# Mutations in a minibinder directed at a TRAM domain

A protein surface that mixes exposed hydrophobic side chains with charged residues and open loops poses a double problem: a binder must cover the nonpolar groups while replacing the water it strips from the polar ones. The target here, the TRAM domain of tRNA-2-methylthio-N(6)-dimethylallyladenosine synthase from Prochlorococcus marinus subsp. pastoris, presents such a surface to a helical minibinder of 79 residues.

Target sequence: QRYLNNIESVLIEGLNPKNNAQMMGRTRTNRLTFVEISKNIEFNYSYGDEINVKITEARSFSLSGQIYK

Starting binder sequence: NIEEDEEDLEDTLYEDFYLALLREGILSRTGDAPREGAEIWRRVEAEVPDEIERVIRSGDEEKVLEMARRLVRIYRALQ

The predicted pose of the binder on its target:
Amino acid sequence: QRYLNNIESVLIEGLNPKNNAQMMGRTRTNRLTFVEISKNIEFNYSYGDEINVKITEARSFSLSGQIYK
Amino acid sequence: NIEEDEEDLEDTLYEDFYLALLREGILSRTGDAPREGAEIWRRVEAEVPDEIERVIRSGDEEKVLEMARRLVRIYRALQ
């Protein structure tokens, strides 16, 4: 809830193996975070890079969001 | 709600396990990794299903992370 609509820095670690439309990574607070891949963006962000993510859903133990420019 | 939290932790366990397989070099970052990860999960889950359930029901994210690491060790023992 406190995460919703906030911008979080997420260290990208890979694709979501259950949904290849999402990347996955961790915030600096170590929260597992799923990040939607735009249909027009090649998934070629370097694993190990941090990106900014606008949080659109917060579960008890994980977050979901979209890339924020 | 408790059911949503358990689903969330179950997803977390799988994702932590999958990341550990990549870090340990058991999986390579290839297009086939998601299928291979799922196959490895099914083999390992079958070895300790009650322990996995107890860890998920505990609601303890730290225990989930520890369980993911233990599952990698279980997989190695099956090899």

All structures and changes in binding are computed predictions, not laboratory measurements. Each mutant is compared with its parent, the best design up to that point. Residues belong to the binder unless identified as the target's.

## E61R

E61, in helix 4, rests against target F61, and arginine reverses its charge. The mutation is predicted to impair binding. The mutant cannot be placed reliably on the target, so its contacts are unknown, although repulsion from nearby target R26 is a possible cause.

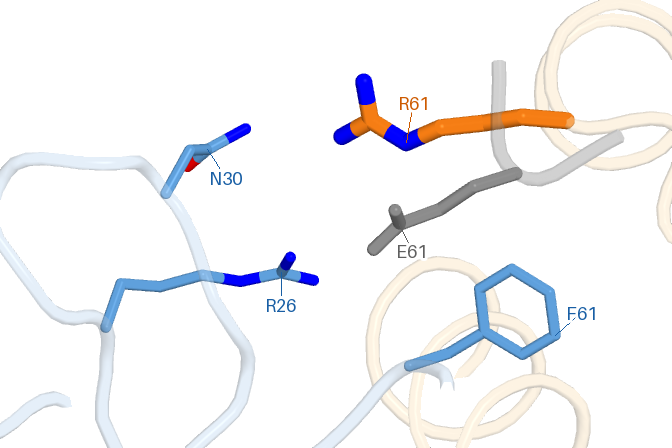
E61R overlaid on the parent's pose near target R26, N30 and F61, with the old side chain in gray, the new one in orange and target residues in blue. Only one of the repeated predictions is pictured each time, with dashes for its possible hydrogen bonds; the description keeps to bonds found in a majority of the models.

## D5E+E15V

Both mutations fall in helix 1. D5 hydrogen-bonds to target S60 and touches target F61, while E15 lies against target P17, M24, L32 and F34. The pair comes out ahead in the prediction and becomes the parent.

E5 retains the contacts of D5 and also packs against target S60, and V15 meets target M24, L32 and F34. Removing a carboxylate from this hydrophobic patch plausibly lowers the cost of burial, but this mutant alone cannot separate the two changes.

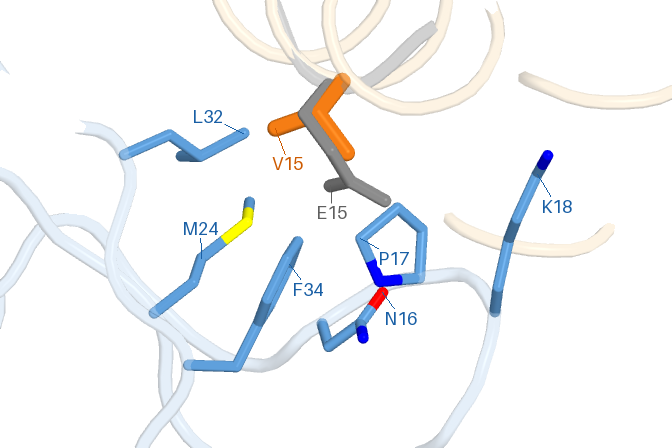
E15V with target P17, M24, L32 and F34 among the surrounding residues.

## G37Y

G37, in helix 2, makes no persistent contact with the target. Tyrosine here is strongly favored by the calculation and is carried forward. Y37 lies against target P17, which V15 now reaches as well. Aromatic rings pack well on proline, and the added ring probably helps enclose this target loop.

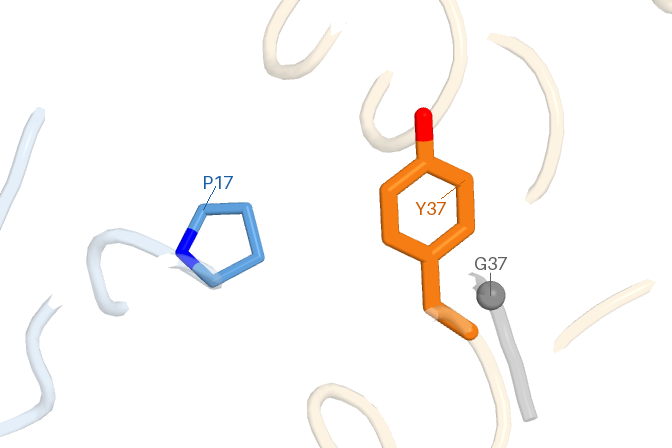
G37Y beside target P17.

## L9W

L9, in helix 1, contacts target F61, and tryptophan enlarges this hydrophobic side chain. Predicted binding is greatly reduced. W9 still touches target F61, but E61 no longer does, and D8 loses a salt bridge to target R59. The bulky indole appears to disturb the fit of its neighbors around this loop.

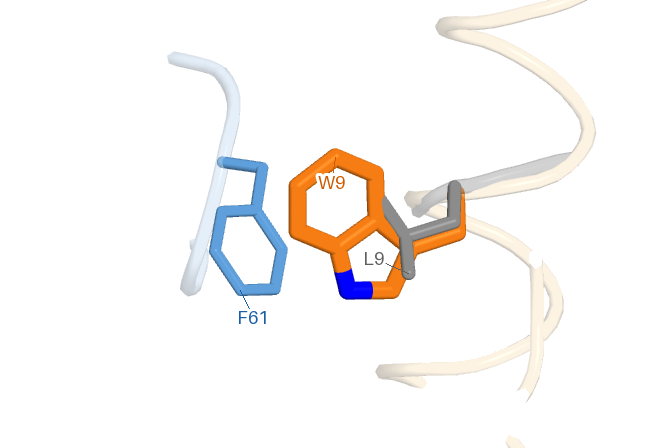
L9W beside target F61.

## E7M+Y37R

E7, in helix 1, only grazes target R59, whereas Y37 covers target P17. Replacing them with methionine and arginine gives a mutant that is far inferior by the score. No dependable binding geometry emerges. Loss of the ring on target P17 would be consistent with the G37Y result, but a contribution from E7M cannot be excluded.

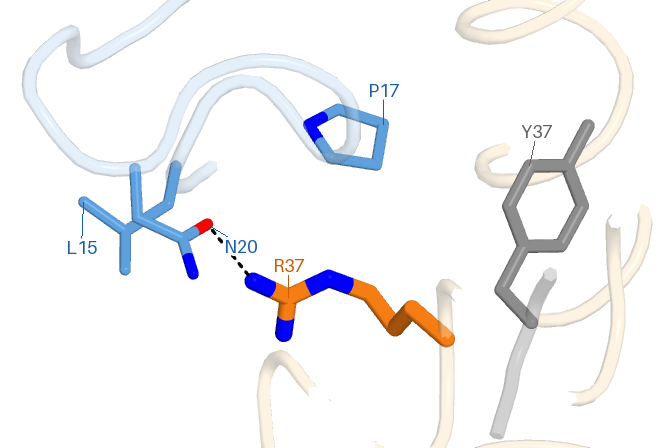
Y37R with target L15, P17 and N20.

## R23I

R23, in helix 1, forms a salt bridge with target E13, and isoleucine substitutes a short, branched hydrocarbon. This change is predicted to impair binding severely, and the binder's position becomes uncertain. The missing charge pair may contribute, as may an effect on the binder's own structure, but there are no reliable contacts to distinguish these explanations.

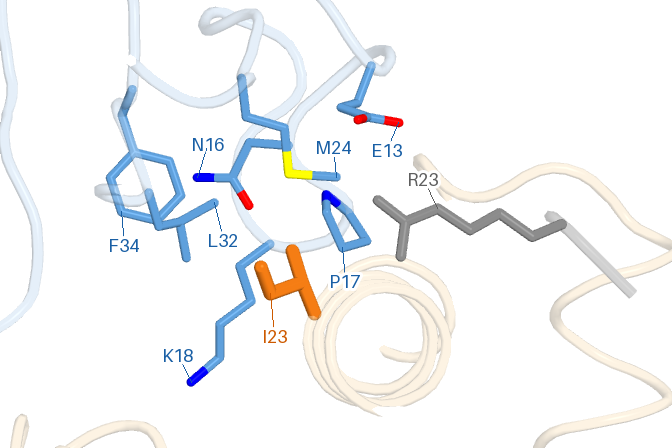
R23I superimposed on the parent's pose, with target residues including E13, P17 and M24.

## T12V

T12, in helix 1, makes only glancing contact with target L32 and F61 in the parent. Valine keeps its shape and exchanges the hydroxyl for a methyl group. Predicted binding is improved, and the mutant becomes the parent.

V12 packs against target L32, probably extending the nonpolar face formed by V15. The salt bridge between R23 and target E13 disappears, which suggests that its loss alone does not account for the R23I result.

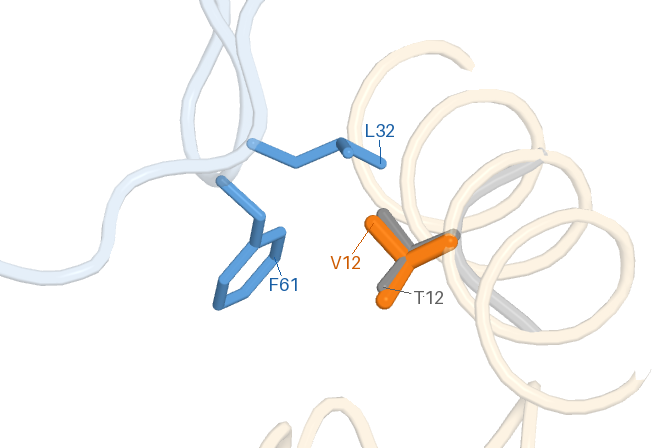
T12V with target L32 and F61.

## E61Q

E61 touches target F61, and glutamine removes its charge while preserving its size. Predicted binding is essentially unchanged, so the parent is retained. Q61 makes the same contact. The position apparently needs no negative charge, and the penalty for arginine more likely reflects positive charge or greater length.

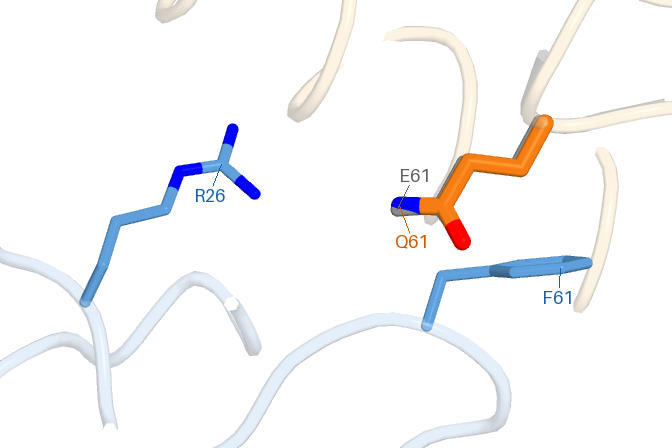
E61Q with target R26 and F61.

## D8Q

D8, in helix 1, hydrogen-bonds to the backbone of target S60, F61 and S62 and to the target S62 side chain. It also packs against target R59 and F61 and pairs with the charge of the former. Its replacement by glutamine is disfavored by the calculation.

Q8 keeps the backbone bonds to target S60 and F61 but loses the bonds to target S62, and neither it nor D11 forms a salt bridge with target R59. Renewed links from E5 to target S60 and from R23 to target E13 do not appear to compensate. A carboxylate probably suits this cluster of hydrogen-bond donors better than an amide does.

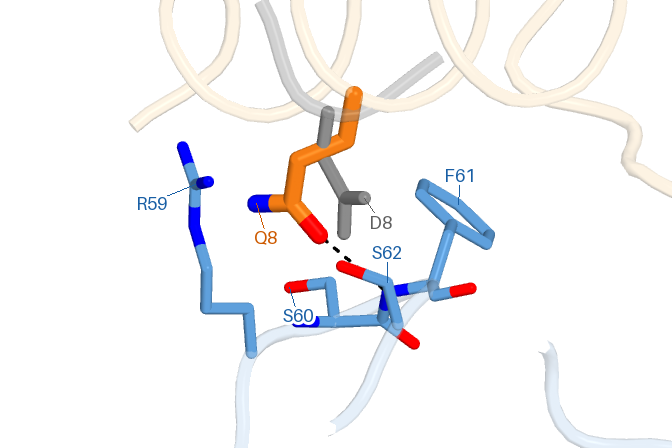
D8Q at the target loop of R59, S60, F61 and S62.

## E4D

E4, near the start of helix 1, lies along target R59 and hydrogen-bonds to target S60. Shortening it to aspartate leaves the mutant about level by the score, and the parent stands. D4 has no lasting contact with the target, implying that these peripheral interactions contribute little.

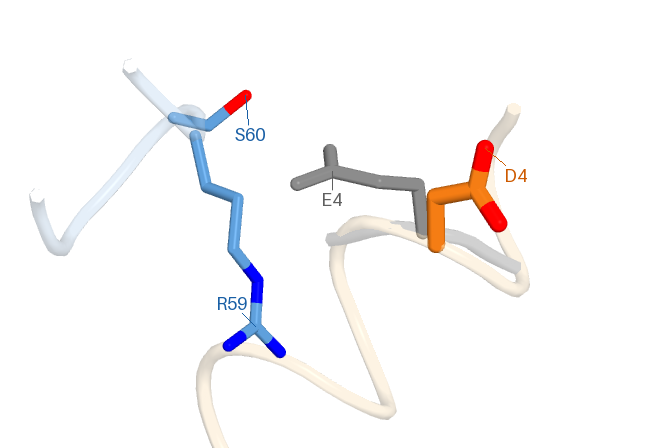
E4D with target R59 and S60.

## Y14P

Y14 sits against target P17 and K18 from the middle of helix 1. With proline in its place, the mutant comes out far behind in the prediction and has no well-defined position on the target. Proline removes both the aromatic ring and a backbone hydrogen-bond donor, so lost packing and distortion of the main binding helix are both plausible causes.

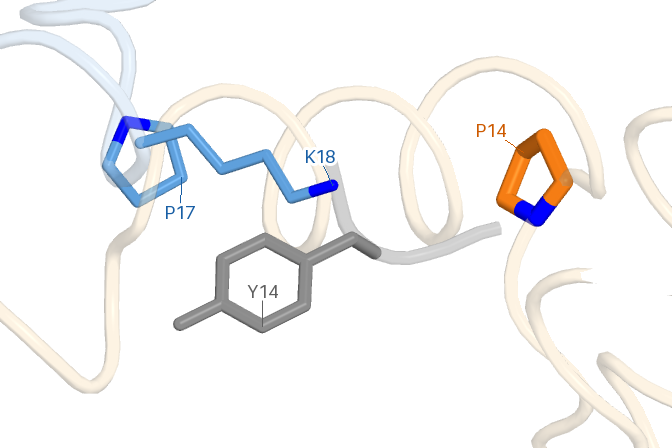
Y14P overlaid on the parent's pose beside target P17 and K18.

## E5D

E5 touches only target F61 in the current parent, and aspartate restores the starting residue. The calculation shows no clear preference, and E5 stays. D5 contacts target F61 and hydrogen-bonds to target S60. Because either acid serves in this background, E15V probably supplies most of the gain from D5E+E15V.

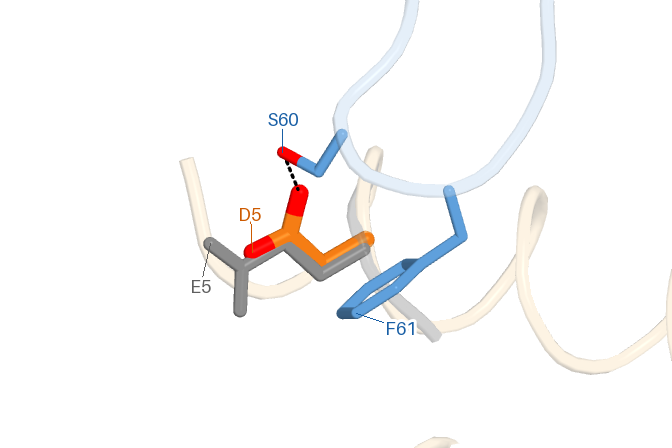
E5D with target S60 and F61.

## D8E

D8 engages the target loop from R59 to S62, and glutamate keeps its charge while adding a methylene group. The mutant is inferior by the score.

E8 preserves the hydrogen bonds, yet the salt bridges from positions 8 and 11 to target R59 are lost. As with D8Q, E5 regains its bond to target S60 and R23 its bridge to target E13. Both longer side chains disrupt the pairing with target R59, so the short reach of aspartate seems to matter, and charge alone is insufficient.

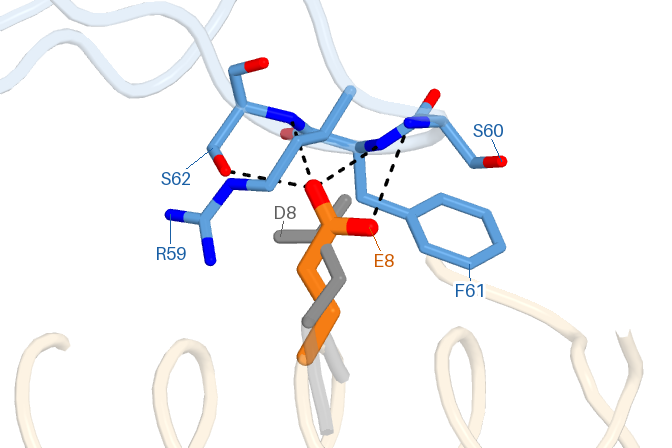
D8E with target R59, S60, F61 and S62.

## D8Y+L65P

Tyrosine replaces D8, the partner of target R59 through S62, and proline replaces L65, which brushes target R26 from helix 4. Predicted binding is sharply reduced, and the modelled complex is too uncertain to assign contacts. Tyrosine is unlikely to reproduce the aspartate's polar network, and proline may disrupt helix 4. Their shares of the loss cannot be separated.

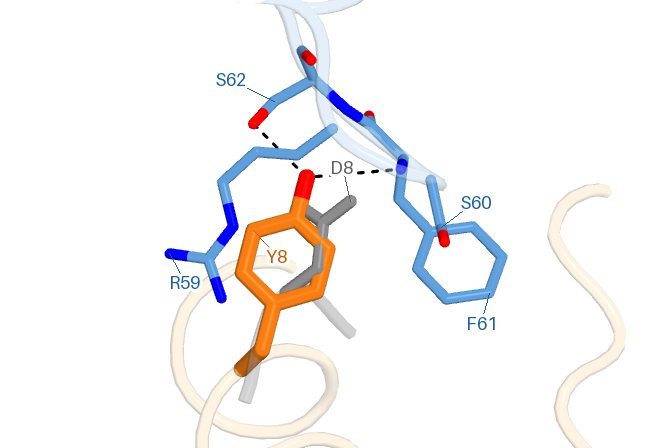
D8Y with the target loop from R59 to S62.

## E7D+G59K

E7 lies at the margin of target R59, and G59, in a binder loop, is just within reach of target F61. Introducing aspartate and lysine leaves predicted binding about the same, and neither is kept. Both new residues remain in only faint contact with the same partners, as expected of tolerant positions on the rim.

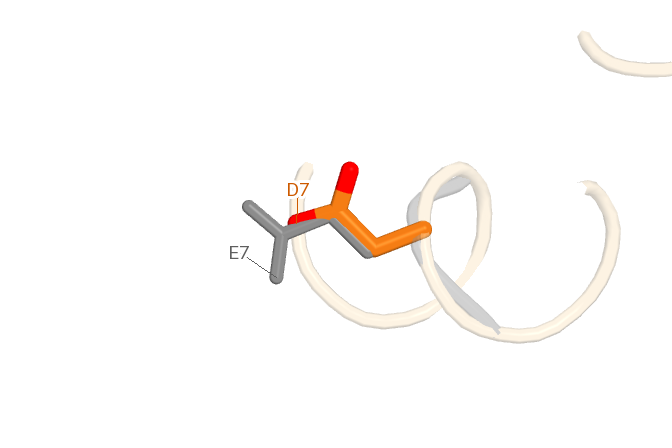
E7D, with no target residue near enough to be drawn.

## L19R

L19, in helix 1, packs against target E13 and M24, and arginine puts a long, charged side chain there. The calculation strongly disfavors this mutant.

In the modelled complex, R19 reaches a different area. It hydrogen-bonds to target S9 and to the backbone of target S9 and R26, touches target L11 and forms a salt bridge with target E50. E5 meanwhile loses target F61. The binder appears to shift, and the new polar contacts probably fail to replace the original packing.

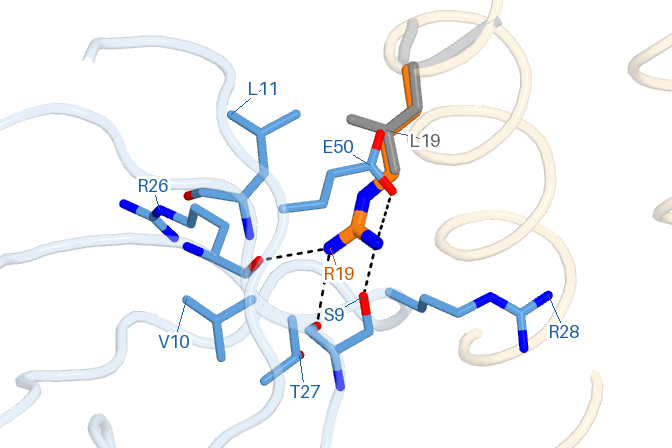
L19R with the parent laid onto the mutant's pose, near target S9, L11, R26 and E50.

## V15I

V15 contacts target P17, M24, L32 and F34, and isoleucine enlarges it by one carbon. The two designs come out roughly even in the prediction, so valine remains. I15 touches the same residues, while V12 loses contact with target L32. The patch seems to accept either branched side chain, with any extra packing perhaps offset at position 12.

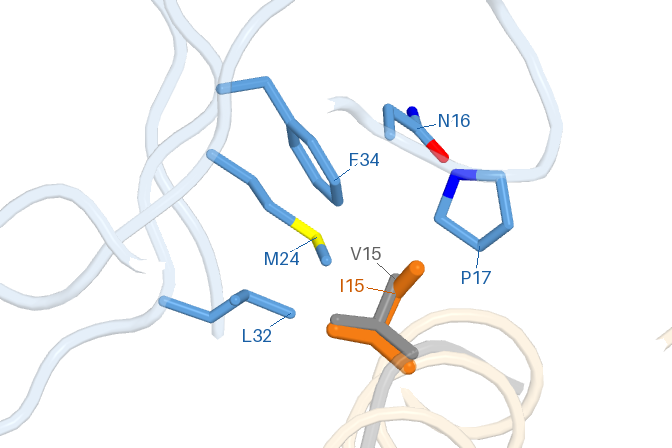
V15I among target N16, P17, M24, L32 and F34.

## Y18F

Y18, in helix 1, lies against target P17 and M24, and phenylalanine removes only its hydroxyl. The mutation is predicted to impair binding greatly, leaving no trustworthy placement of the binder. The parent's contacts do not explain this, since they include no hydrogen bond from Y18 to the target.

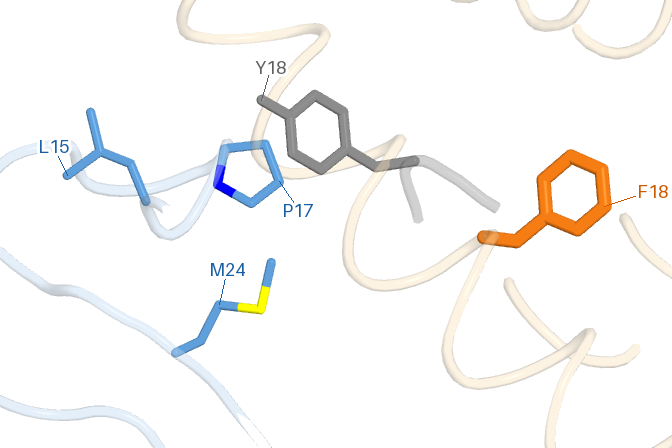
Y18F superimposed on the parent's pose near target L15, P17 and M24.

## D5E+T12V+E15V+G37Y

The best design of the series combines these four mutations. It is far superior to the starting binder by the score, and its interface is predicted with confidence.

Final binder sequence: NIEEEEEDLEDVLYVDFYLALLREGILSRTGDAPREYAEIWRRVEAEVPDEIERVIRSGDEEKVLEMARRLVRIYRALQ

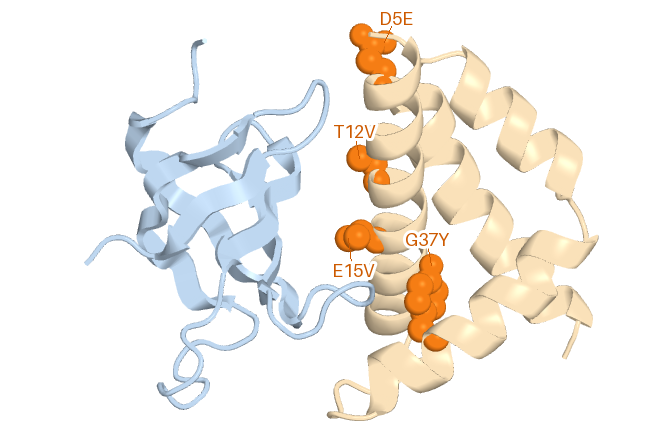
The final complex, with the target in pale blue, the binder in pale orange and the side chains that differ from the start as orange spheres.

The predictions favor a helix that presents compact nonpolar side chains to the target patch of M24, L32 and F34: valine at position 12, valine or isoleucine at 15, and leucine at 19. Around target P17 they favor tyrosines at 14, 18 and 37, with the ring added at 37 giving the largest predicted gain. At the target loop from R59 to S62, aspartate is preferred at position 8, accompanied by D11 pairing with target K18 and R59 and by L9 against target F61. D16 and R29 also make polar contacts, with target R26 and E13 respectively, although their importance is untested.

Positions 4, 5, 7 and 59 tolerate some substitution, as does 61 with glutamine. The predictions argue against longer side chains at 8, tryptophan at 9, arginine at 19 or 61, and proline within the helices. They also favor keeping R23 and the hydroxyl of Y18, even though direct contacts with the target do not fully account for either preference.